Biochemist: What makes this site hard to bind? The target is a bacterial DUF721 domain-containing protein, and the binder is a nanobody.

Structural biologist: The site lies on helices and mixes its chemistry closely. Leu49, Met84, Tyr85 and Tyr88 offer greasy and aromatic surface, while Glu81 and Glu95 are acidic, Arg86 is basic, and Ser48, Ser87 and Asn91 are polar. A binder has to cover the greasy parts without leaving the charged and polar groups unanswered.

Biochemist: Here are the two chains, each numbered sequentially from its first residue, so the nanobody numbers follow no antibody scheme.

Target sequence: MKRKKFSIKPSQIPDIKTVLNETLKGSSLRLLLNKGVIINLFNEIINSLNPIFNSTVKVEDLNLKTKIIVVNVKNSTVKNEIFMYRSYIMNMINEKAGKKVINKIIFK

Starting nanobody: QVQLVESGGGLVQVGGSLRLSCVVSGSTFSGAIIGWYRQAPGKRREMVADILPNGGTSYAGSVKGRFTISRDNAKKTSYLQMNNVKPEDTGVYYCRLYSSGDYWGQGTQVTVSS

In silico complex, binder last:
């Protein structure tokens, strides 16, 4: 298993105003903000679909260059269910972001 | 073959009301998400409203409180009730179905006149 580059849990997404202020201090923090924002959008959207998804579906990796998000789903029934919503999830992320930030979701 | 047919568009006065319908055939409806989108001339297609299988709804800020999305699973139909319409509501309205696939209707024109 590869080392995780970014692991923000849904309940731990920092306040946007606080993160923006810290971004002024360095490029490394700016990268985390971009990934954190997209992961937060993903988690909010799946929660609106079914709150059970938040406890079962975990973001494993996000590549901002290729625009691919990788999610781990521990339960095969949940995996089949959330897969059905993949287009909706991507569209809502991109709409809320104001540009295309995700073009593929990989469910492991 | 999945088909989405929008209807109910037309000319409506500022402050008036209009009800759009989207009839779905060839697909499972009750488990699907239905979205309504619109496109004004020279602008990007934007989300207006969506409705989840459990009845949960969300709205674009520009239409919240004025538009209501609903669904009738028995008729495989979604409705968009447009109240207190404004000139900026003018555009082509599209129904979108998120099911085993991702499908669009042909669109219905809404024109708001003063």
């Amino acid at each position: 298993m590869k080392r995780k580059k970014f692991s923000i849990k849904p309940s731990q997404i920092p306040d946007i105003k606080t993160v923006l202020n810290e971004t002024l201090k360095g490029s490394s923090l700016r990268l985390l903000l971009n990934k954190g924002v997209i992961i937060n959008l993903f988690n909010e959207i799946i929660n609106s679909l079914n709150p059970i998804f938040n406890s079962t579906v975990k973001v494993e990796d996000l590549n901002l260059k290729t625009k691919i998000i990788v999610v781990n789903v521990k339960n095969s029934t949940v995996k089949n269910e959330i897969f059905m919503y993949r287009s909706y999830i991507m569209n809502m992320i991109n709409e809320k972001a104001g540009k295309k930030v995700i073009n593929k979701i990989i469910f492991k | 073959q999945v088909q989405l047919v929008e209807s109910g568009g037309g000319l409506v006065q500022v402050g008036g009301s209009l009800r759009l319908s989207c009839v779905v055939s060839g697909s499972t409806f009750s488990g699907a998400i239905i979205g309504w989108y619109r496109q004004a001339p020279g602008k990007r297609r934007e989300m207006v409203a969506d409705i989840l299988p459990n009845g949960g709804t969300s709205y674009a800020g520009s239409v919240k409180g004025r538009f209501t999305i609903s669904r009738d699973n028995a008729k495989k139909t979604s409705y968009l009730q447009m109240n207190n319409v404004k000139p900026e509501d003018t555009g082509v309205y599209y129904c979108r179905l998120y099911s085993s696939g991702d499908y669009w209707g042909q669109g219905t024109q809404v024109t708001v006149s003063s």

Structural biologist: Both the structures and the outcomes are computed, not measured, so read every effect on binding as a model's prediction. The starting design is our first reference.

Biochemist: The first round joins two edits, G31V in CDR1 and Y98R in CDR3. How does the pair fare?

Structural biologist: G31V/Y98R scores far below the reference in silico, so the starting design stays. In the reference, the binder's Gly31 only grazes Met84 and Tyr85, while its Tyr98 lies against Ser87 and Tyr88 of the target. With both edits, the model finds no binding pose it can trust. A likely reason is that Arg98 gives up the aromatic ring that met Tyr88, though the pair can't be separated.

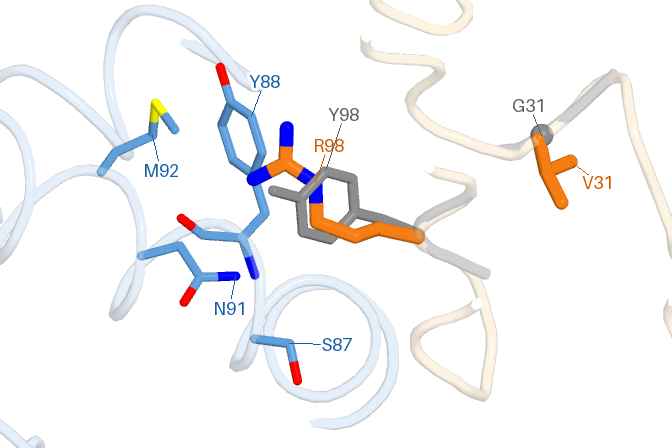
G31V/Y98R with target residues Ser87, Tyr88, Asn91 and Met92; the old side chains are gray, the new ones orange and the target's residues blue. Only one of the repeated predictions is pictured each time, with dashes for its possible hydrogen bonds; some don't hold up in repeat predictions, and the text doesn't count them.

Biochemist: Next come D50H in CDR2 and Y98D in CDR3, again on the starting design.

Structural biologist: D50H/Y98D is a much poorer predicted binder, and the reference is unchanged. Asp50 makes a hydrogen bond to the target's Tyr88 and rests against it, and Tyr98 covers Ser87 and Tyr88. No dependable pose remains to show what His50 or Asp98 would do. Asp98 is small and charged where an aromatic ring had been, which plausibly hurts, but His50 may share the blame.

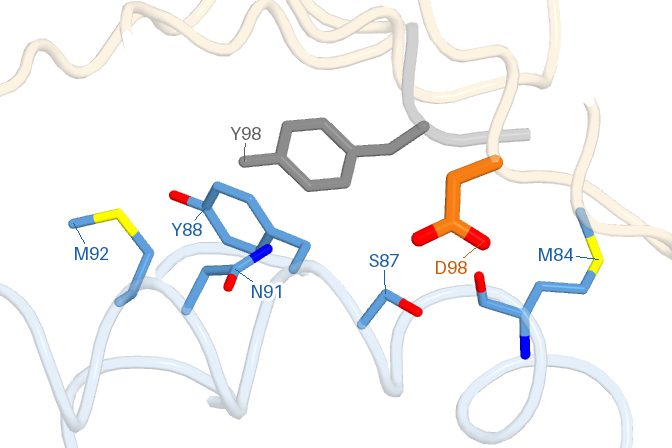
Y98D with target residues Met84, Ser87, Tyr88, Asn91 and Met92.

Biochemist: What if Y98D is paired with D102Y, so that both edits fall in CDR3?

Structural biologist: Y98D/D102Y underperforms badly in silico, and the starting design remains the reference. Tyr98 contacts Ser87 and Tyr88, and Asp102 sits against Ser87, so both edits touch the same patch of the target. The modelled complex again has no reliable pose. Losing the ring at 98 is a reasonable suspect, but moving a tyrosine to 102 is a second change that these predictions can't isolate.

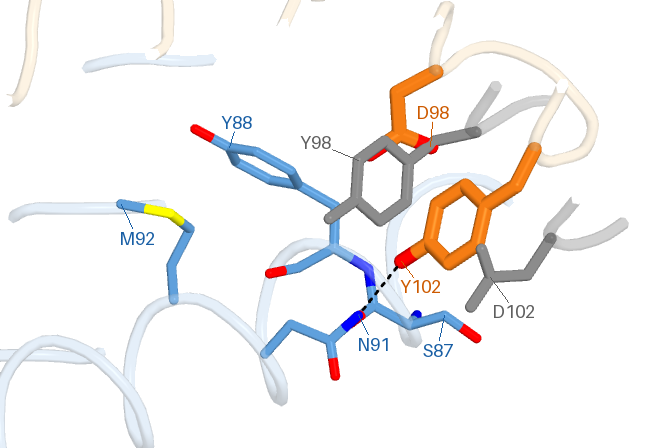
Y98D/D102Y with target residues Ser87, Tyr88, Asn91 and Met92.

Biochemist: Now a single edit in CDR1, I33Y.

Structural biologist: Predicted affinity is far lower with I33Y, so nothing is carried forward. Ile33 is a compact greasy side chain set against the target's Tyr85 and Tyr88. With Tyr33, the model can't place the binder with confidence. Since this edit stands alone, the predicted loss belongs to it. Tyrosine is larger than isoleucine and adds a polar hydroxyl, and either difference may suit this spot poorly.

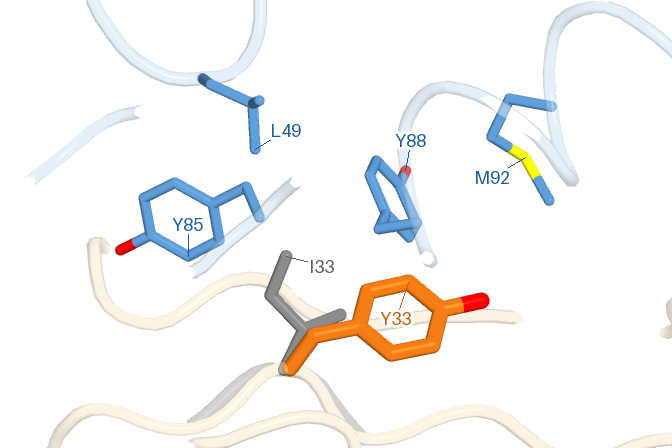
I33Y with target residues Leu49, Tyr85, Tyr88 and Met92.

Biochemist: The following round has L52E in CDR2 together with D102R in CDR3.

Structural biologist: The modelled interface deteriorates sharply with L52E/D102R, and the reference holds. Leu52 packs against the target's Leu49, one greasy side chain on another, and Asp102 lies against Ser87. Neither replacement has a trustworthy modelled contact. Glu52 would put a negative charge where leucine met leucine, a probable cost, though Arg102 also reverses a charge and its share is unknown.

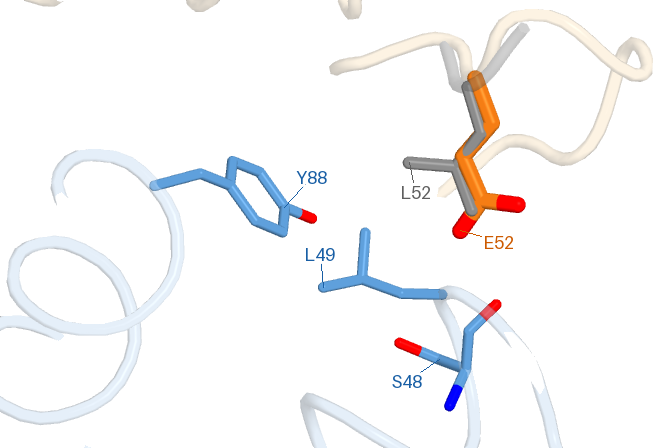
L52E with target residues Ser48, Leu49 and Tyr88.

Biochemist: Consider I33F in CDR1 with Y98M in CDR3. Both new side chains are greasy.

Structural biologist: I33F/Y98M still falls far below the reference in silico, leaving the starting design in place. Ile33 had covered Tyr85 and Tyr88, and Tyr98 had covered Ser87 and Tyr88. The variant yields no pose worth interpreting. Greasiness alone is evidently not enough in this model: Met98 lacks both the ring and the hydroxyl of tyrosine, and Phe33 is bulkier than isoleucine. Which matters more is unresolved.

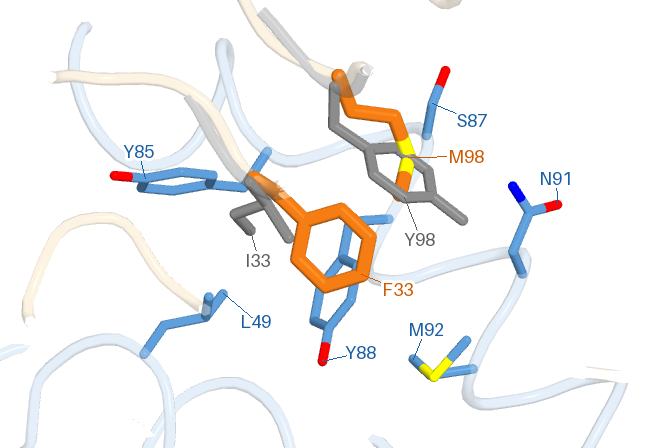
I33F/Y98M with target residues Leu49, Tyr85, Ser87, Tyr88, Asn91 and Met92.

Biochemist: Then G31Y and I33V, two edits close together in CDR1.

Structural biologist: G31Y/I33V is a far poorer predicted binder than the reference, so neither edit is kept. Gly31 makes only slight contact with Met84 and Tyr85, whereas Ile33 packs on Tyr85 and Tyr88. The model offers no confident placement for the variant. Valine is only a little smaller than isoleucine, so the large Tyr31 is the likelier culprit, but that remains an inference about a pair.

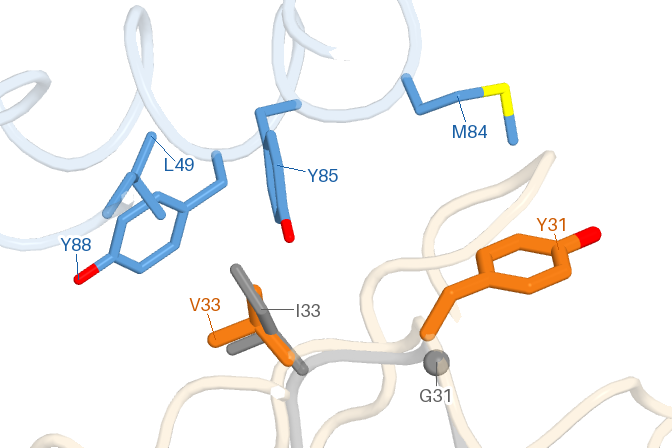
G31Y/I33V with target residues Leu49, Met84, Tyr85 and Tyr88.

Biochemist: A small edit in CDR3 comes next, S100G.

Structural biologist: S100G outperforms the reference in silico and becomes the new reference. Ser100 had merely brushed the target's Arg86. Gly100 forms a backbone-to-backbone hydrogen bond with Met84, and its backbone also hydrogen-bonds to Arg86. With no side chain, glycine may let the loop's backbone settle closer to the target, so here a smaller residue gains contacts.

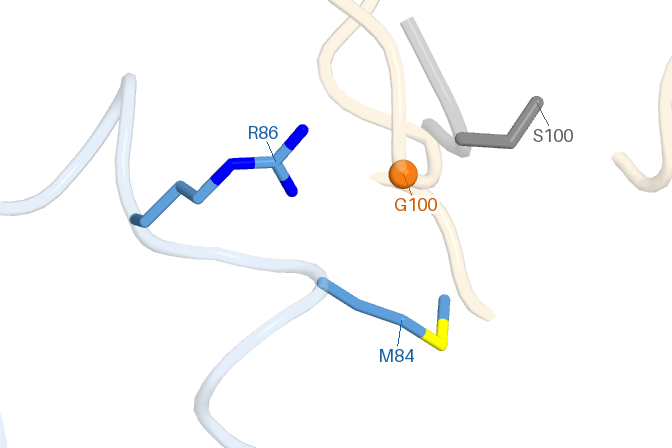
S100G with target residues Met84 and Arg86.

Biochemist: On that new reference, what does I33V do by itself?

Structural biologist: I33V scores about level with the reference, so the S100G design stays. Ile33 now reaches Leu49 as well as Tyr85 and Tyr88; Val33 keeps the two tyrosines and loses Leu49. Elsewhere on the binder, Leu52 gains Ser48, Pro53 gains Tyr85, and the side chain of Asn54 hydrogen-bonds to the backbone of Ser48, while Asp50 no longer packs on Tyr88. Valine is still compact and greasy, which probably explains why so little changes overall.

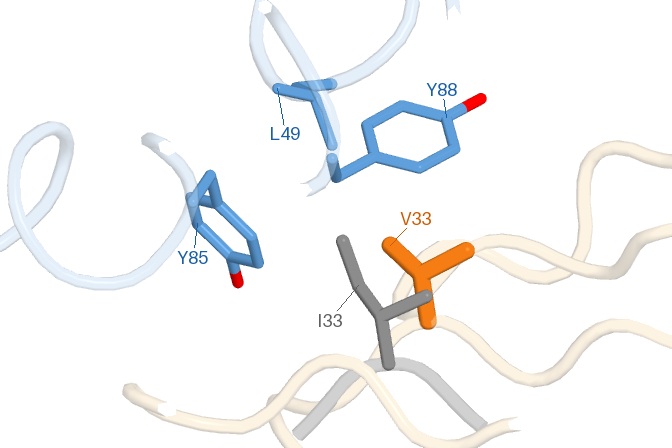
I33V with target residues Leu49, Tyr85 and Tyr88.

Biochemist: And Y98F in CDR3, which removes just the hydroxyl?

Structural biologist: Predicted affinity is lower with Y98F, and the reference doesn't move. Tyr98 packs on Ser87 and Tyr88 and hydrogen-bonds to Asn91. Phe98 packs on all three but can't make that hydrogen bond. The binder's Arg96 picks up a hydrogen bond to Asn91, yet the prediction still worsens. Because this is a lone edit, it suggests that the position needs the polar hydroxyl as well as the ring.

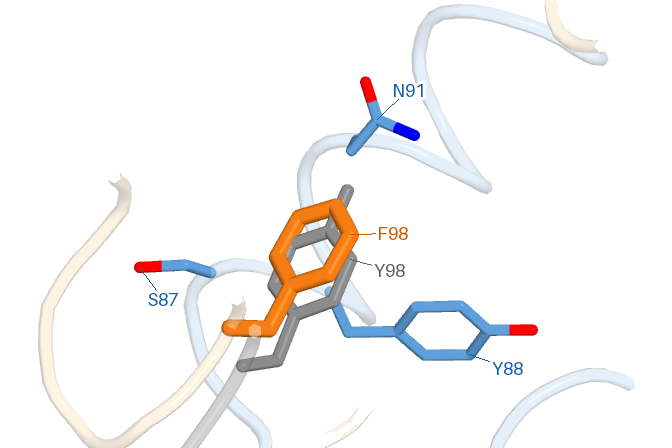
Y98F with target residues Ser87, Tyr88 and Asn91.

Biochemist: The next pair is G31R in CDR1 and D50T in CDR2.

Structural biologist: The modelled interface improves with G31R/D50T, and both edits are carried forward. At 31, the backbone hydrogen bond to Tyr85 survives the change from glycine, and the new arginine side chain also packs on Met84. At 50, threonine loses aspartate's hydrogen bond to Tyr88 but still rests against that ring. The long Arg31 side chain adds contact that glycine can't, a plausible source of the gain, though Thr50 might contribute too.

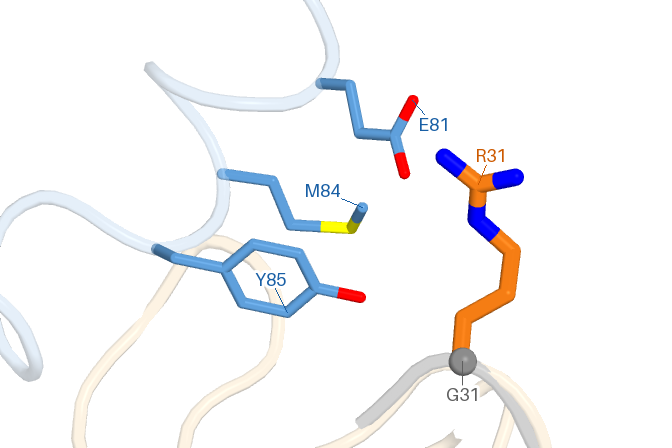
G31R with target residues Glu81, Met84 and Tyr85.

Biochemist: Two neighbours in CDR2 change next, L52T and P53F.

Structural biologist: L52T/P53F is roughly equal to the reference as a predicted binder, so it isn't adopted. Leu52 had packed on Ser48, Leu49 and Tyr88, and Thr52 keeps only Leu49. Pro53 had just grazed Tyr85, and Phe53 covers both Leu49 and Tyr85. Around them, Arg31 swaps its packing on Met84 for a salt bridge with Glu81, Asp102 gains a hydrogen bond to Ser87, and Gly100 loses its backbone hydrogen bond to Arg86. Greasy contact lost at 52 may be repaid at 53, leaving little net change.

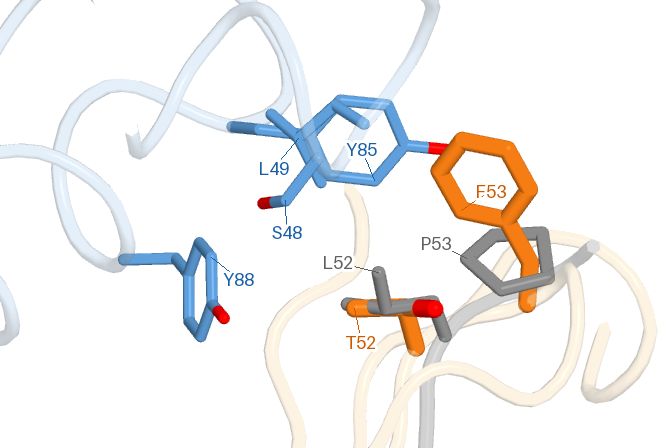
L52T/P53F with target residues Ser48, Leu49, Tyr85 and Tyr88.

Biochemist: What about T50S, a single edit in CDR2?

Structural biologist: T50S underperforms the reference in silico and is dropped. Thr50 packs on the target's Tyr88, whereas Ser50 hardly reaches it. A new contact between the binder's Met47 and the target's Met92 doesn't make up the difference in the prediction. Serine lacks threonine's methyl group, so the likely cost is greasy contact with the tyrosine ring.

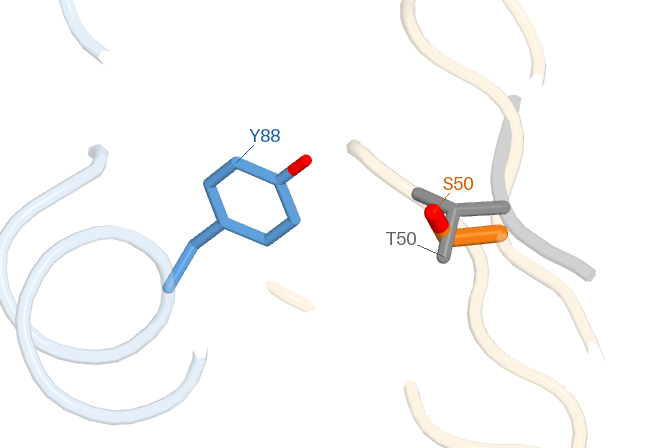
T50S with target residue Tyr88.

Biochemist: I33V returns, this time joined to S99R in CDR3.

Structural biologist: I33V/S99R scores above the reference and replaces it. Val33 gives up Leu49 but keeps Tyr85 and Tyr88. Ser99 had only skimmed Met84; Arg99 forms a salt bridge with Glu81, packs on Met84 and Tyr85, and hydrogen-bonds to Tyr85. Arg31 also turns to a salt bridge with Glu81, losing its packing on Met84. Opposite charges meeting at Glu81 probably help. I33V alone was neutral on an earlier reference, which points towards Arg99 without proving it.

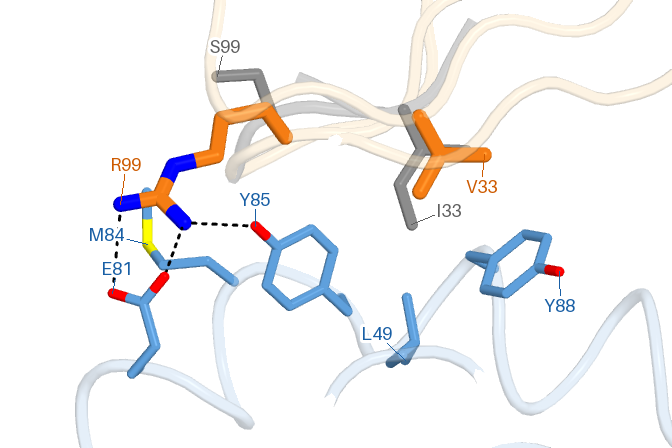
I33V/S99R with target residues Leu49, Glu81, Met84, Tyr85 and Tyr88.

Biochemist: Now Y98F is combined with R99S, both in CDR3.

Structural biologist: Y98F/R99S is a poorer predicted binder, so the reference keeps Tyr98 and Arg99. Phe98 still packs on Ser87, Tyr88 and Asn91 but loses the hydrogen bond to Asn91. Ser99 drops the salt bridge with Glu81 and every contact with Tyr85, keeping a faint touch on Met84. Arg31 regains Met84 and the binder's Tyr37 hydrogen-bonds to Asn91, without rescuing the prediction. Lost polar and charged partners probably matter here, in proportions the pair can't reveal.

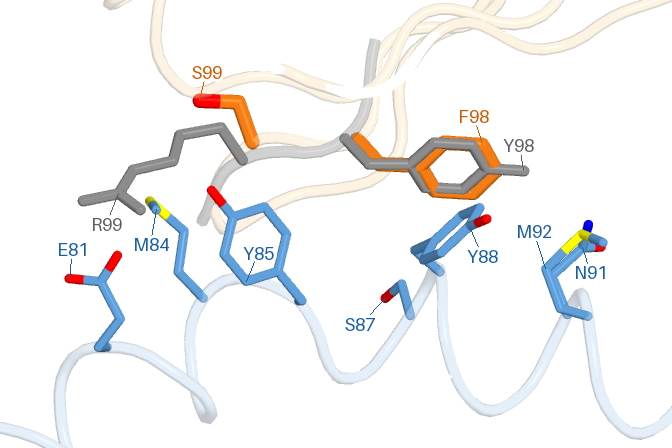
Y98F/R99S with target residues Glu81, Met84, Tyr85, Ser87, Tyr88, Asn91 and Met92.

Biochemist: And R99I with G100M, which puts two greasy side chains at the tip of CDR3?

Structural biologist: Predicted affinity is much lower for R99I/G100M, and the reference stands. Ile99 packs on Met84 alone, so Arg99's salt bridge with Glu81 and its contacts with Tyr85 disappear. Met100 gains packing on Phe83 and Met84 and retains the backbone pairing with Met84, but not the backbone hydrogen bond to Arg86. Arg31 also packs on Met84 again. Isoleucine has no charge to offer Glu81, a probable part of the loss, though Met100 may be just as costly.

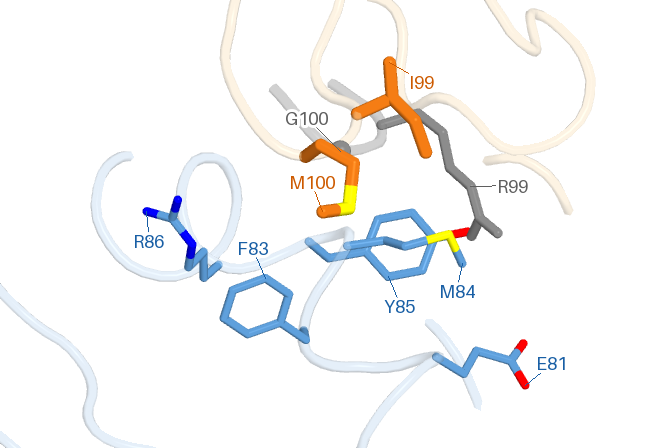
R99I/G100M with target residues Glu81, Phe83, Met84, Tyr85 and Arg86.

Biochemist: Suppose only position 100 changes, with G100S.

Structural biologist: G100S scores below the reference, so glycine stays. Ser100 keeps the backbone-to-backbone hydrogen bond with Met84 but loses the backbone hydrogen bond to Arg86, and neighbouring Arg99 no longer packs on Tyr85. This is S100G run backwards on a later design, and the two predictions agree. Even serine's small side chain may be enough to disturb how the loop sits.

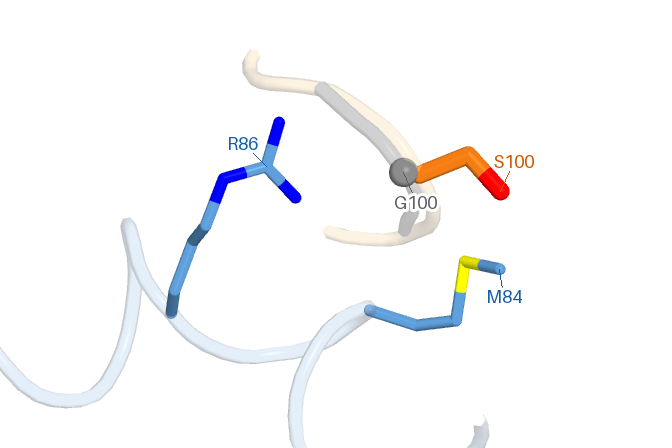
G100S with target residues Met84 and Arg86.

Biochemist: Back to CDR2 for L52Y alone.

Structural biologist: The modelled interface is far worse with L52Y, and the reference keeps Leu52. On paper, Tyr52 gains: Leu52 packs on Ser48 and Tyr88, while Tyr52 packs on those and Leu49 and hydrogen-bonds to Tyr88. Against that, Asn54 loses its hydrogen bond to the backbone of Ser48, and Arg99 loses its packing on Tyr85. Tyrosine's extra bulk may unsettle its neighbours, but the contacts don't fully account for so large a drop.

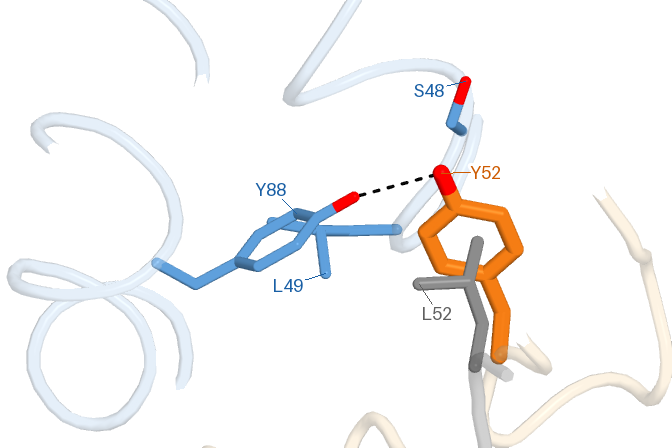
L52Y with target residues Ser48, Leu49 and Tyr88.

Biochemist: The next round pairs R31H in CDR1 with R96Y in CDR3.

Structural biologist: R31H/R96Y underperforms by a wide margin in silico, and the reference is retained. Arg31 holds a salt bridge with Glu81, and its backbone hydrogen-bonds to Tyr85; Arg96 barely meets Asn91. The variant has no pose the model can stand behind. Histidine is shorter and less reliably charged than arginine, so a weaker answer to Glu81 is a fair guess, but R96Y hasn't been tested apart from it.

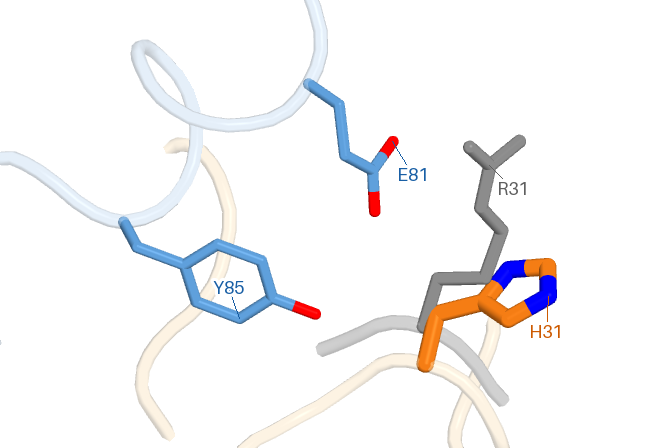
R31H with target residues Glu81 and Tyr85.

Biochemist: That was the last round, so which design comes out on top?

Structural biologist: The reference set by I33V/S99R does. It also carries S100G and G31R/D50T, and it is a far better predicted binder than the starting design.

Best predicted design: QVQLVESGGGLVQVGGSLRLSCVVSGSTFSRAVIGWYRQAPGKRREMVATILPNGGTSYAGSVKGRFTISRDNAKKTSYLQMNNVKPEDTGVYYCRLYRGGDYWGQGTQVTVSS

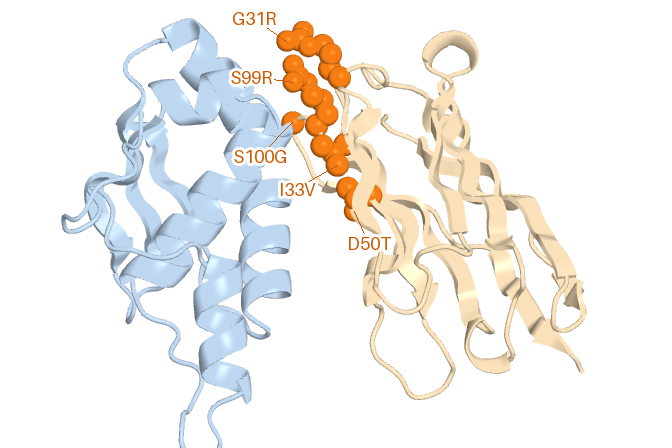
The whole complex of the final design, with the target pale blue, the binder pale orange and the side chains that differ from the start shown as orange spheres.

Biochemist: So what does this target want from a binder?

Structural biologist: The predictions favor positive charge near Glu81, compact greasy contact with the tyrosines, and a CDR3 tip that comes in through its backbone. Arginine at 31 and 99 supplies the charge, with both side chains bridging to Glu81 in the final model. Each arrived with another edit, so its own share is likely rather than proven.

Biochemist: And the greasy positions?

Structural biologist: Position 33 favors a medium-sized aliphatic residue: isoleucine and valine score alike when compared directly, tyrosine fails alone, and phenylalanine failed only in company. At 52, leucine is the safe choice. Tyrosine there is clearly disfavored, glutamate is suspect, and threonine held level only alongside P53F. At 50, threonine is predicted to beat serine through its contact with Tyr88; its advantage over aspartate is untested on its own.

Biochemist: That leaves the rest of CDR3.

Structural biologist: Position 98 wants tyrosine, both for its ring against Ser87 and Tyr88 and for its hydrogen bond to Asn91. Phenylalanine is predicted to be worse even alone, while arginine, aspartate and methionine all did badly, though always with a second edit. Position 100 wants glycine, supported by single edits in both directions. Asp102 touches Ser87, but its replacements were never tried singly, so keeping it is only prudent. Above all, avoid judging an edit by contacts gained: L52Y gained several and was still predicted to be much worse.